Substitutions in a minibinder against a bacterial Sel1 repeat family protein

The target, a Sel1 repeat family protein: MKITAKASLVALVLSLGFAAPISADENEVALAAFERGDYATALRHWRPLAEQGDAKAQSNLGGMYQEGQGVPQDYAEAVKWYRKAAAQGNPFAQLNLGHMYAAGHGVPQDYAEALQWYRNLAERGDAYAQANLANMYYFGQGVPQDYVEAHKWYELAAGNVSGSETEDRDRVATYHDNLAKKMTDAQIAEAQNLAREWKPKVEGGGD

The starting binder, 71 residues long: MPTFDDLASLYKRVQFMPLEEQIEEYREFIEELESIPEPDRSDKEEALLINALVLLAEVKEALREAEEAAR

Predicted starting complex, target first:
Amino acid sequence: MKITAKASLVALVLSLGFAAPISADENEVALAAFERGDYATALRHWRPLAEQGDAKAQSNLGGMYQEGQGVPQDYAEAVKWYRKAAAQGNPFAQLNLGHMYAAGHGVPQDYAEALQWYRNLAERGDAYAQANLANMYYFGQGVPQDYVEAHKWYELAAGNVSGSETEDRDRVATYHDNLAKKMTDAQIAEAQNLAREWKPKVEGGGD
Amino acid sequence: MPTFDDLASLYKRVQFMPLEEQIEEYREFIEELESIPEPDRSDKEEALLINALVLLAEVKEALREAEEAAR
């Protein structure tokens, strides 16, 4: 658990007093540099960490190549780094691989491959991946067009915004309803039942 | 006009921004799409709006959680 690991580290530092001062790990140093637009410094820290197998650094380095930040934009290089991070379970890299395959950036366009990445994340409850999976069913990209499945996944994505203000949920629902205008009431009811019965796949249980 | 590629690139860029700034970036993206009158928006533009609104809501939730943790 990332929070548990950070809490344990903080407790260790505090128990040692000032002998081990608050030192930012190298990922945090790189992130701070990145946030202020110092991409050269961010790259100087993230590249060695990524080469050593740090999944967060690999994902961030992939993003720097995707956007051309501190390096010339290079989608193929971005895909290489994202693959390494995604193989370690990094959800941001997995999602961005889905985007890269859907767009044909750094790889030949492949909706079937994009679908696999989106589905994996959507089954774990990632709302953005659920919305992308719904798009694929709605437009028949990588799967046969299926408005019932699309509606189900849009509804699940909307449900994942339930902790937000009512205004945000209402806006998502409005656009979702606009897309539902191509469906019969029976199809909508079926999709709603499928969404109600859906349960997220738990991490570790899907090994 | 904004595309899914534009949203995907925005999603990557904002992960390194403060949460309040991320919210503003998504709002600007959404406003550009909503500048298209509702009857004229395509199915793809409606789907893109859903995706952007889901992302905005997730960042707002993260901000709310960060503010609660700071109390």

The site was mostly helical. Binder helix 1 lay against target F92, H99 and Y128, and the following loop reached target L31 and F34. Helix 3 ran from target F139 past Y175 to D168, while helix 2 and the next loop made polar contacts with target R171, Y175 and N178. All structures and binding effects here were computed, and none has been tested experimentally. Each design was compared with the parent sequence, meaning the best one up to that point.

1. Following E34D/E38L, the target was predicted to be bound far worse than by the parent sequence. In helix 2, D34 kept the salt bridge to target R171 and the hydrogen bond to Y175, but the loop leucine could not replace the hydrogen bond from E38 to target N178. Binder R13 also lost target E67. This pair alone could not apportion the damage.

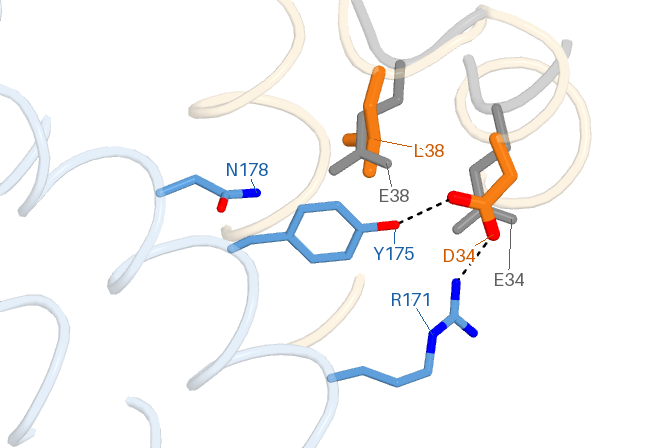
E34D/E38L near target R171, Y175 and N178, with old side chains in gray, new ones in orange and target residues in blue. Only one of the repeated predictions is pictured each time, with dashes for its possible hydrogen bonds; the text counts only contacts that most of the models share.

2. What E38W/R64S did, basically, was reduce predicted binding. The tryptophan still hydrogen-bonded to target N178 and lay against N178 and K181, while S64 in helix 3 gave up only a glancing contact with target G163. However, binder E46 and L53 both came off target Y175, so the bulkier loop may have disturbed nearby packing.

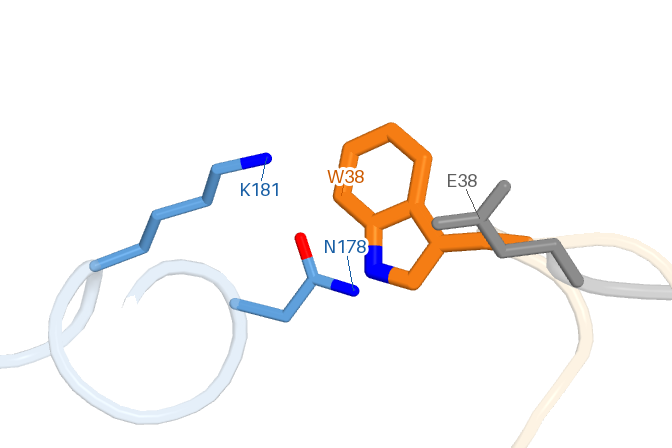
E38W with target N178 and K181.

3. D5A: modelled binding deteriorated relative to the parent sequence. In helix 1, D5 had rested against target H105, whereas alanine found no lasting partner. Farther off, binder D43 lost its packing with target F139, and binder E46 its hydrogen bond to target N178. The aspartate may have helped seat the binder as a whole.

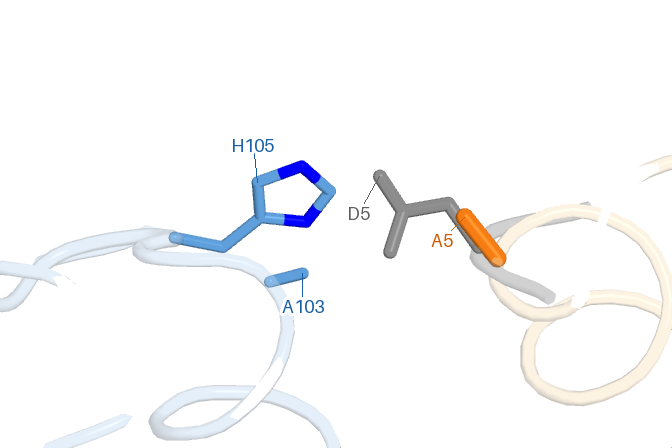
D5A with target A103 and H105.

4. With L7F/A47R, the binder was expected to hold the target far less avidly, and it could not be placed reliably. In the parent sequence, L7 in helix 1 met target Y128, and A47 in helix 3 sat against target F139. Larger side chains plausibly crowded these spots, though neither substitution was tried alone.

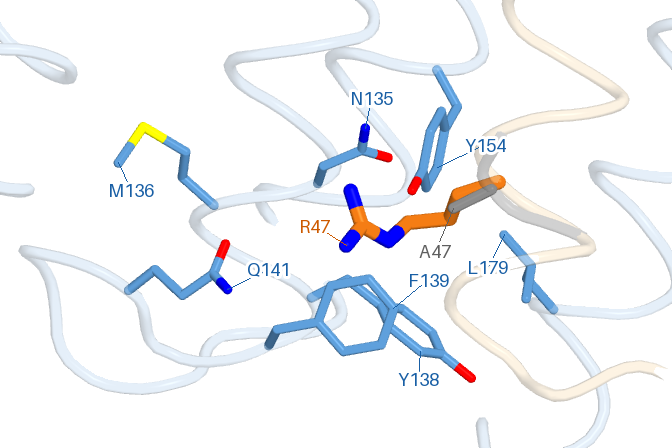
A47R laid onto the parent's pose, with target residues including N135, Y138, F139 and L179.

5. The predicted grip of the E34N variant on the target loosened greatly, leaving no trustworthy binding orientation. Asparagine is shorter than glutamate and neutral, so it could not reproduce the salt bridge to target R171 and may have reached Y175 poorly. Charge at this helix 2 position seemed important.

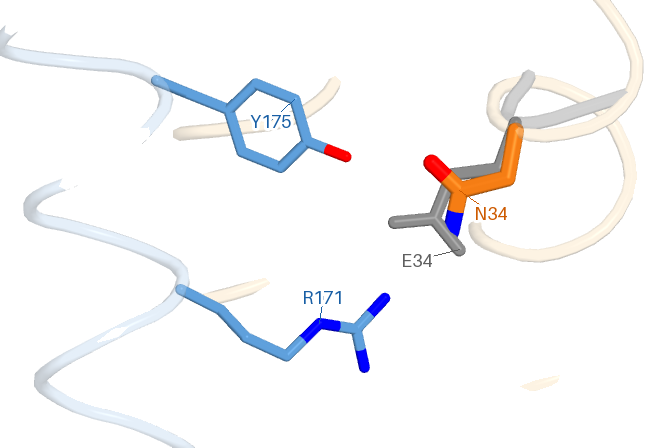
E34N laid onto the parent's pose, with target R171 and Y175.

6. Judged against the parent sequence, E34D conferred diminished binding in the model. Aspartate retained both the salt bridge to target R171 and the hydrogen bond to Y175, so the contacts did not explain the loss; perhaps the shorter acid made them with poorer geometry. The penalty was milder than in design 1, suggesting that E38L had added harm there.

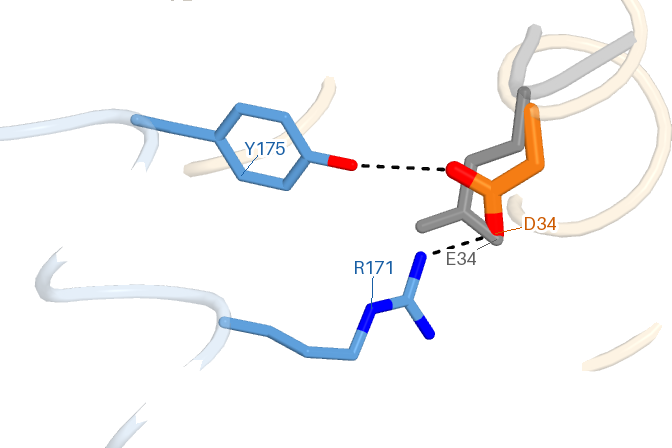
E34D with target R171 and Y175.

7. Following F16R/N51H, the target was predicted to be bound about as well as before, and the parent sequence was kept. The loop phenylalanine had touched target L31, F34, W46 and N60, of which arginine kept only F34. In helix 3, H51 preserved the hydrogen bonds to target N132 and N135 and added one to the backbone of A131. A gain at one position may have offset a loss at the other.

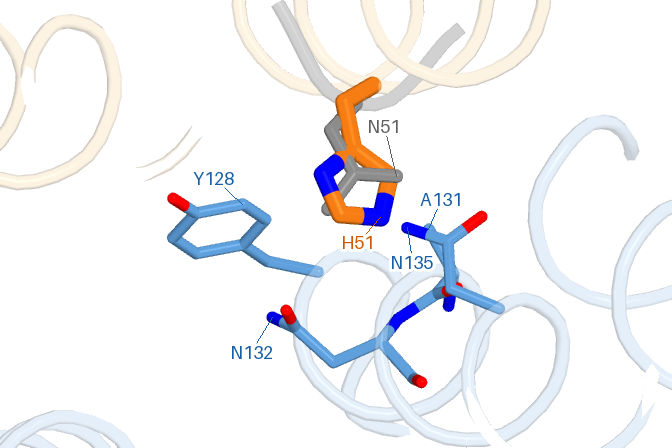
N51H with target Y128, A131, N132 and N135.

8. What K60Y did was boost predicted binding, and this design became the parent sequence. In helix 3, the lysine had packed and formed a salt bridge with target D168, which the tyrosine merely grazed. Binder E46 gained packing with target N178, but other contacts were lost, leaving no clear explanation. Possibly the lysine's salt bridge had not repaid the cost of taking its charges out of water.

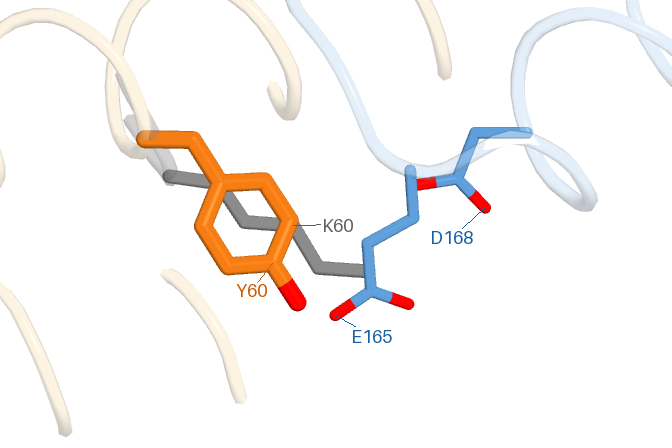
K60Y with target E165 and D168.

9. Q22E/A62L: computed binding fell below that of the new parent sequence. Neither position had engaged the target consistently. Now E22 in helix 2 formed a salt bridge with target K6, and L62 in helix 3 lay against target K6, A7 and V10. Meanwhile, binder R13 and N51 lost packing with target E67 and A131, respectively. Recruiting the target's N-terminal segment apparently did not compensate.

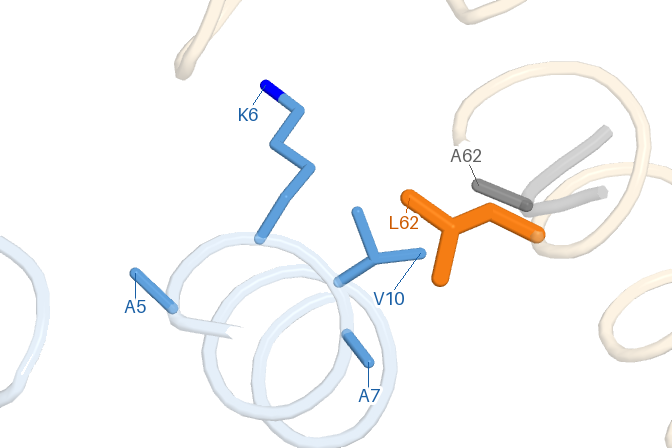
A62L with target A5, K6, A7 and V10.

10. With E61K, the binder was expected to hold the target much as before. In the parent sequence this helix 3 glutamate had no regular partner on the target, and lysine only brushed target N160. The position was probably too peripheral for charge reversal to matter, and the substitution was not kept.

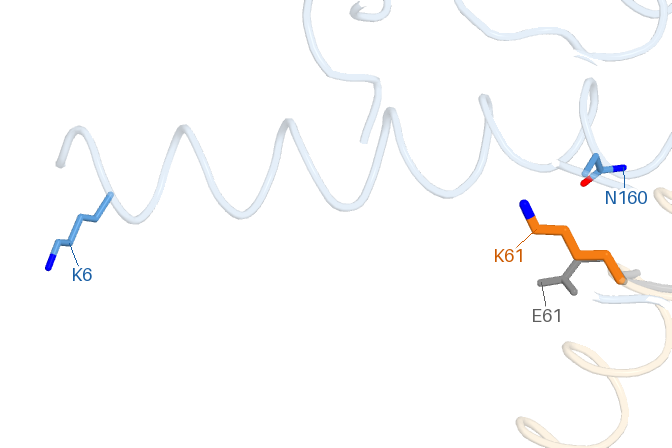
E61K with target K6 and N160.

11. The modelled grip of the Y11W/A57I variant neither tightened nor loosened appreciably. In helix 1, tryptophan kept the tyrosine's contacts with target F92, L95 and Y128 and extended to N96 and H99. In helix 3, isoleucine added target D168 to the alanine's contact with V161. Touching more of the target brought no evident benefit, and the pair was set aside.

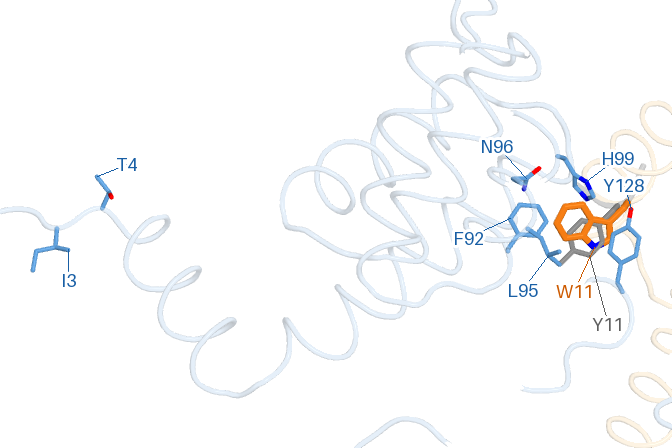
Y11W with target residues including F92, L95, N96, H99 and Y128.

12. Judged against the parent sequence, Y11W/F16M gave greatly diminished predicted binding. W11 made the same contacts as in design 11, and M16 met target L31, F34, W46 and N60 just as phenylalanine had, so no missing partner explained the drop. A flexible methionine may have filled this aromatic patch less well than a ring, or A57I may previously have masked a cost of the tryptophan.

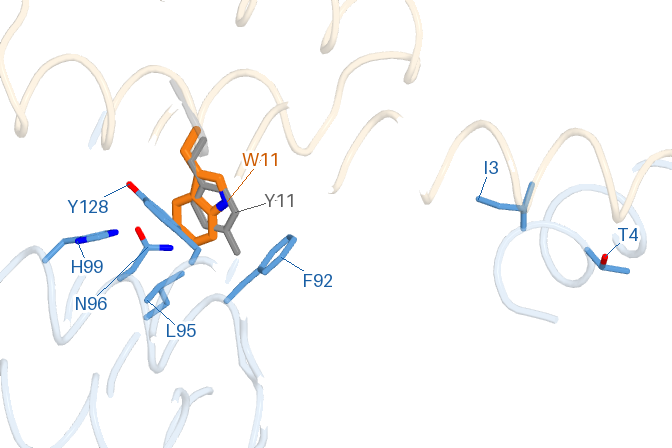
Y11W among target residues including F92, L95, N96, H99 and Y128.

13. Following R27K/E34D, the target was predicted to be bound far worse, and no dependable model of the complex emerged. Both positions lie in helix 2, where R27 had made no persistent target contact and E34 had held target R171 and Y175. Shortening the acid had already been unfavorable alone; the larger loss here could have reflected R27K or the changed parent sequence.

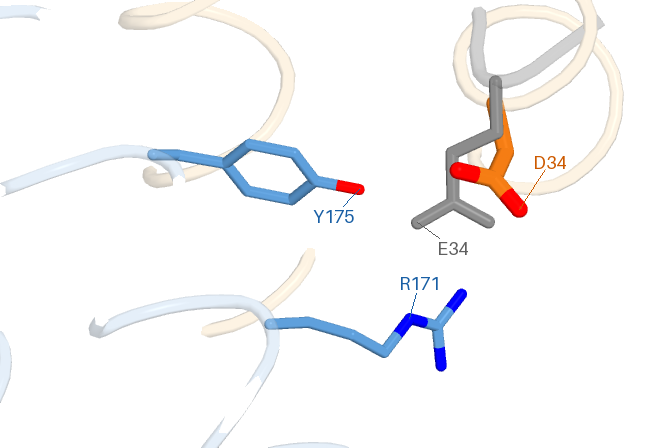
E34D laid onto the parent's pose, with target R171 and Y175.

14. What K12R/Q15R did was strengthen computed binding, and both helix 1 substitutions entered the parent sequence. K12 had hydrogen-bonded to the backbone of target G63. R12 instead bonded to target Q66 and N96 and formed a salt bridge with E67, while staying against F92. R15 kept the glutamine's packing with target F92 and added a hydrogen bond to N60. Arginine's broad, hydrogen-donating tip plausibly suited this polar rim around an aromatic ring, though the credit could not be divided between the two.

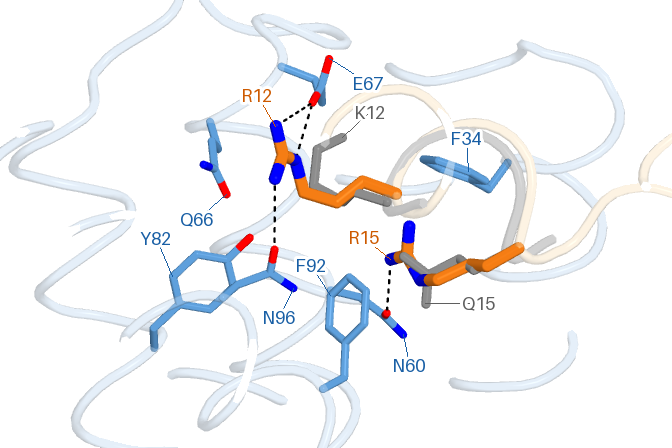
K12R/Q15R with target residues including N60, Q66, E67, F92 and N96.

15. V54I: predicted binding held steady against the updated parent sequence. Valine and isoleucine both nestled against target A127 and A157 from helix 3. There seemed to be room for the extra carbon but nothing new for it to reach, and valine stayed.

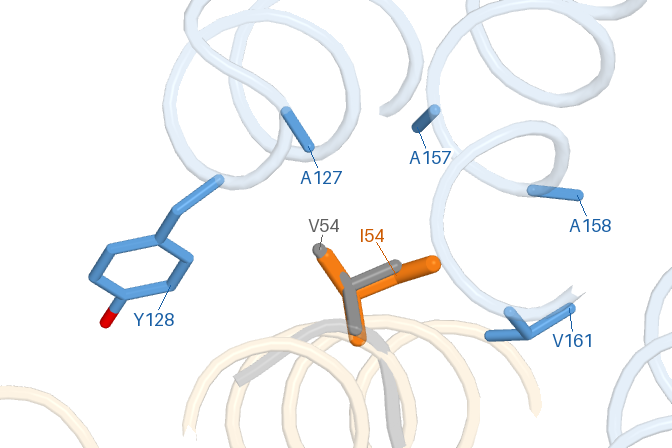
V54I with target A127, Y128, A157, A158 and V161.

16. With E58I, the binder was expected to bind about as avidly as before. In helix 3, E58 had sat near another acid, target D126. Isoleucine removed that pairing but only skimmed target A127 and Y128. Any repulsion was presumably weak or screened by water, and the substitution was not carried forward.

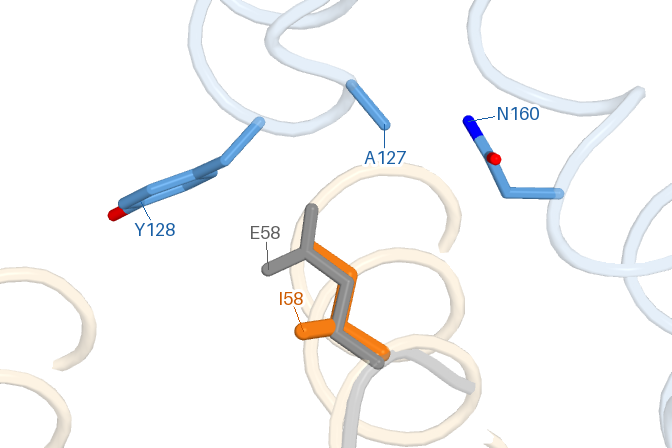
E58I with target A127, Y128 and N160.

17. The computed grip of the Y60Q variant was essentially unchanged, so tyrosine remained. Glutamine exchanged a faint contact with target D168 for a hydrogen bond to S164, and binder R27 gained a salt bridge to target E165. Since two quite different neutral residues served similarly, the gain in design 8 may have come from removing the lysine.

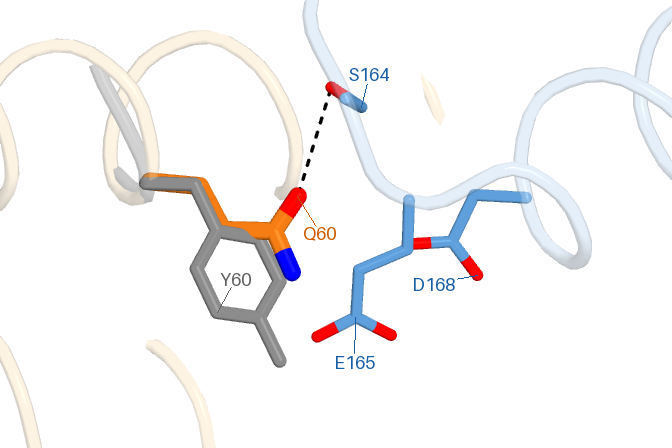
Y60Q with target S164, E165 and D168.

18. Judged against the parent sequence, F16H/A57G conferred no real change in predicted binding and was not adopted. Histidine stayed against target L31 and F34, lost E35 and hydrogen-bonded to N60. Glycine gave up the alanine's contact with target V161, while binder Y60 settled against target S164. A flat, polar ring may have done much of the phenylalanine's job, although it was not tested alone.

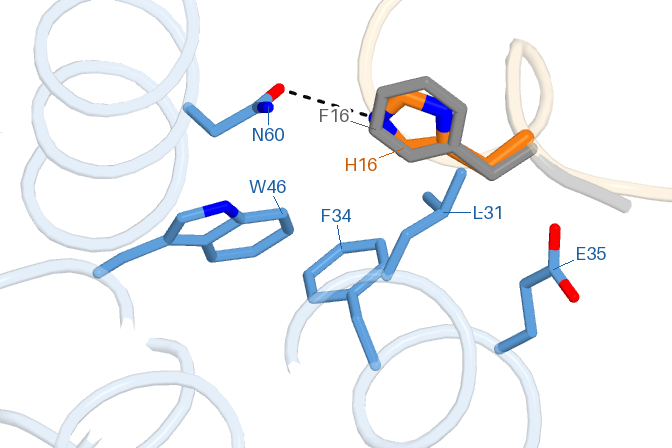
F16H with target L31, F34, E35, W46 and N60.

The best design overall was design 14, carrying K12R/Q15R/K60Y. Its interface was modelled with confidence, and it was predicted to bind far better than the starting binder.

Its sequence: MPTFDDLASLYRRVRFMPLEEQIEEYREFIEELESIPEPDRSDKEEALLINALVLLAEVYEALREAEEAAR

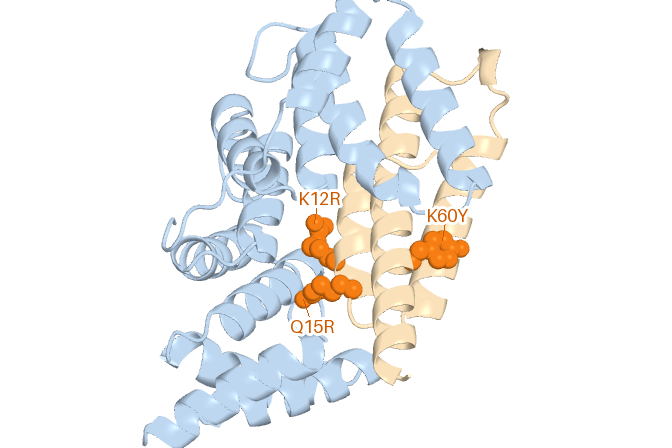
The whole final complex, with the target in pale blue, the binder in pale orange and the K12R/Q15R/K60Y side chains as orange spheres.

For this target, the predictions favored a hydrophobic contact face bordered by long polar side chains. Binder Y11 covered target F92, L95 and Y128, and F16 met target L31 and F34. Along helix 3, the small A47 faced target F139, the aliphatic L49, I50 and L53 gathered around target Y175, and valine or isoleucine suited position 54. Binder D43 and N51 supplied hydrogen bonds to target Y138 and N135, respectively. Several of these positions were never varied, so their roles rest on the modelled contacts alone.

Around that face, the predictions favored arginines together at binder positions 12 and 15, facing target N60, Q66, E67 and N96, and a full-length glutamate at 34 for target R171 and Y175. They also favored a neutral tyrosine or glutamine at binder position 60, keeping D5 and, less certainly, keeping E38. They argued against shortening or neutralizing E34, enlarging positions 7 and 47 together, combining Y11W with F16M, and reaching for the target's N-terminus with Q22E/A62L. Additional contacts alone were a poor guide to better predicted binding.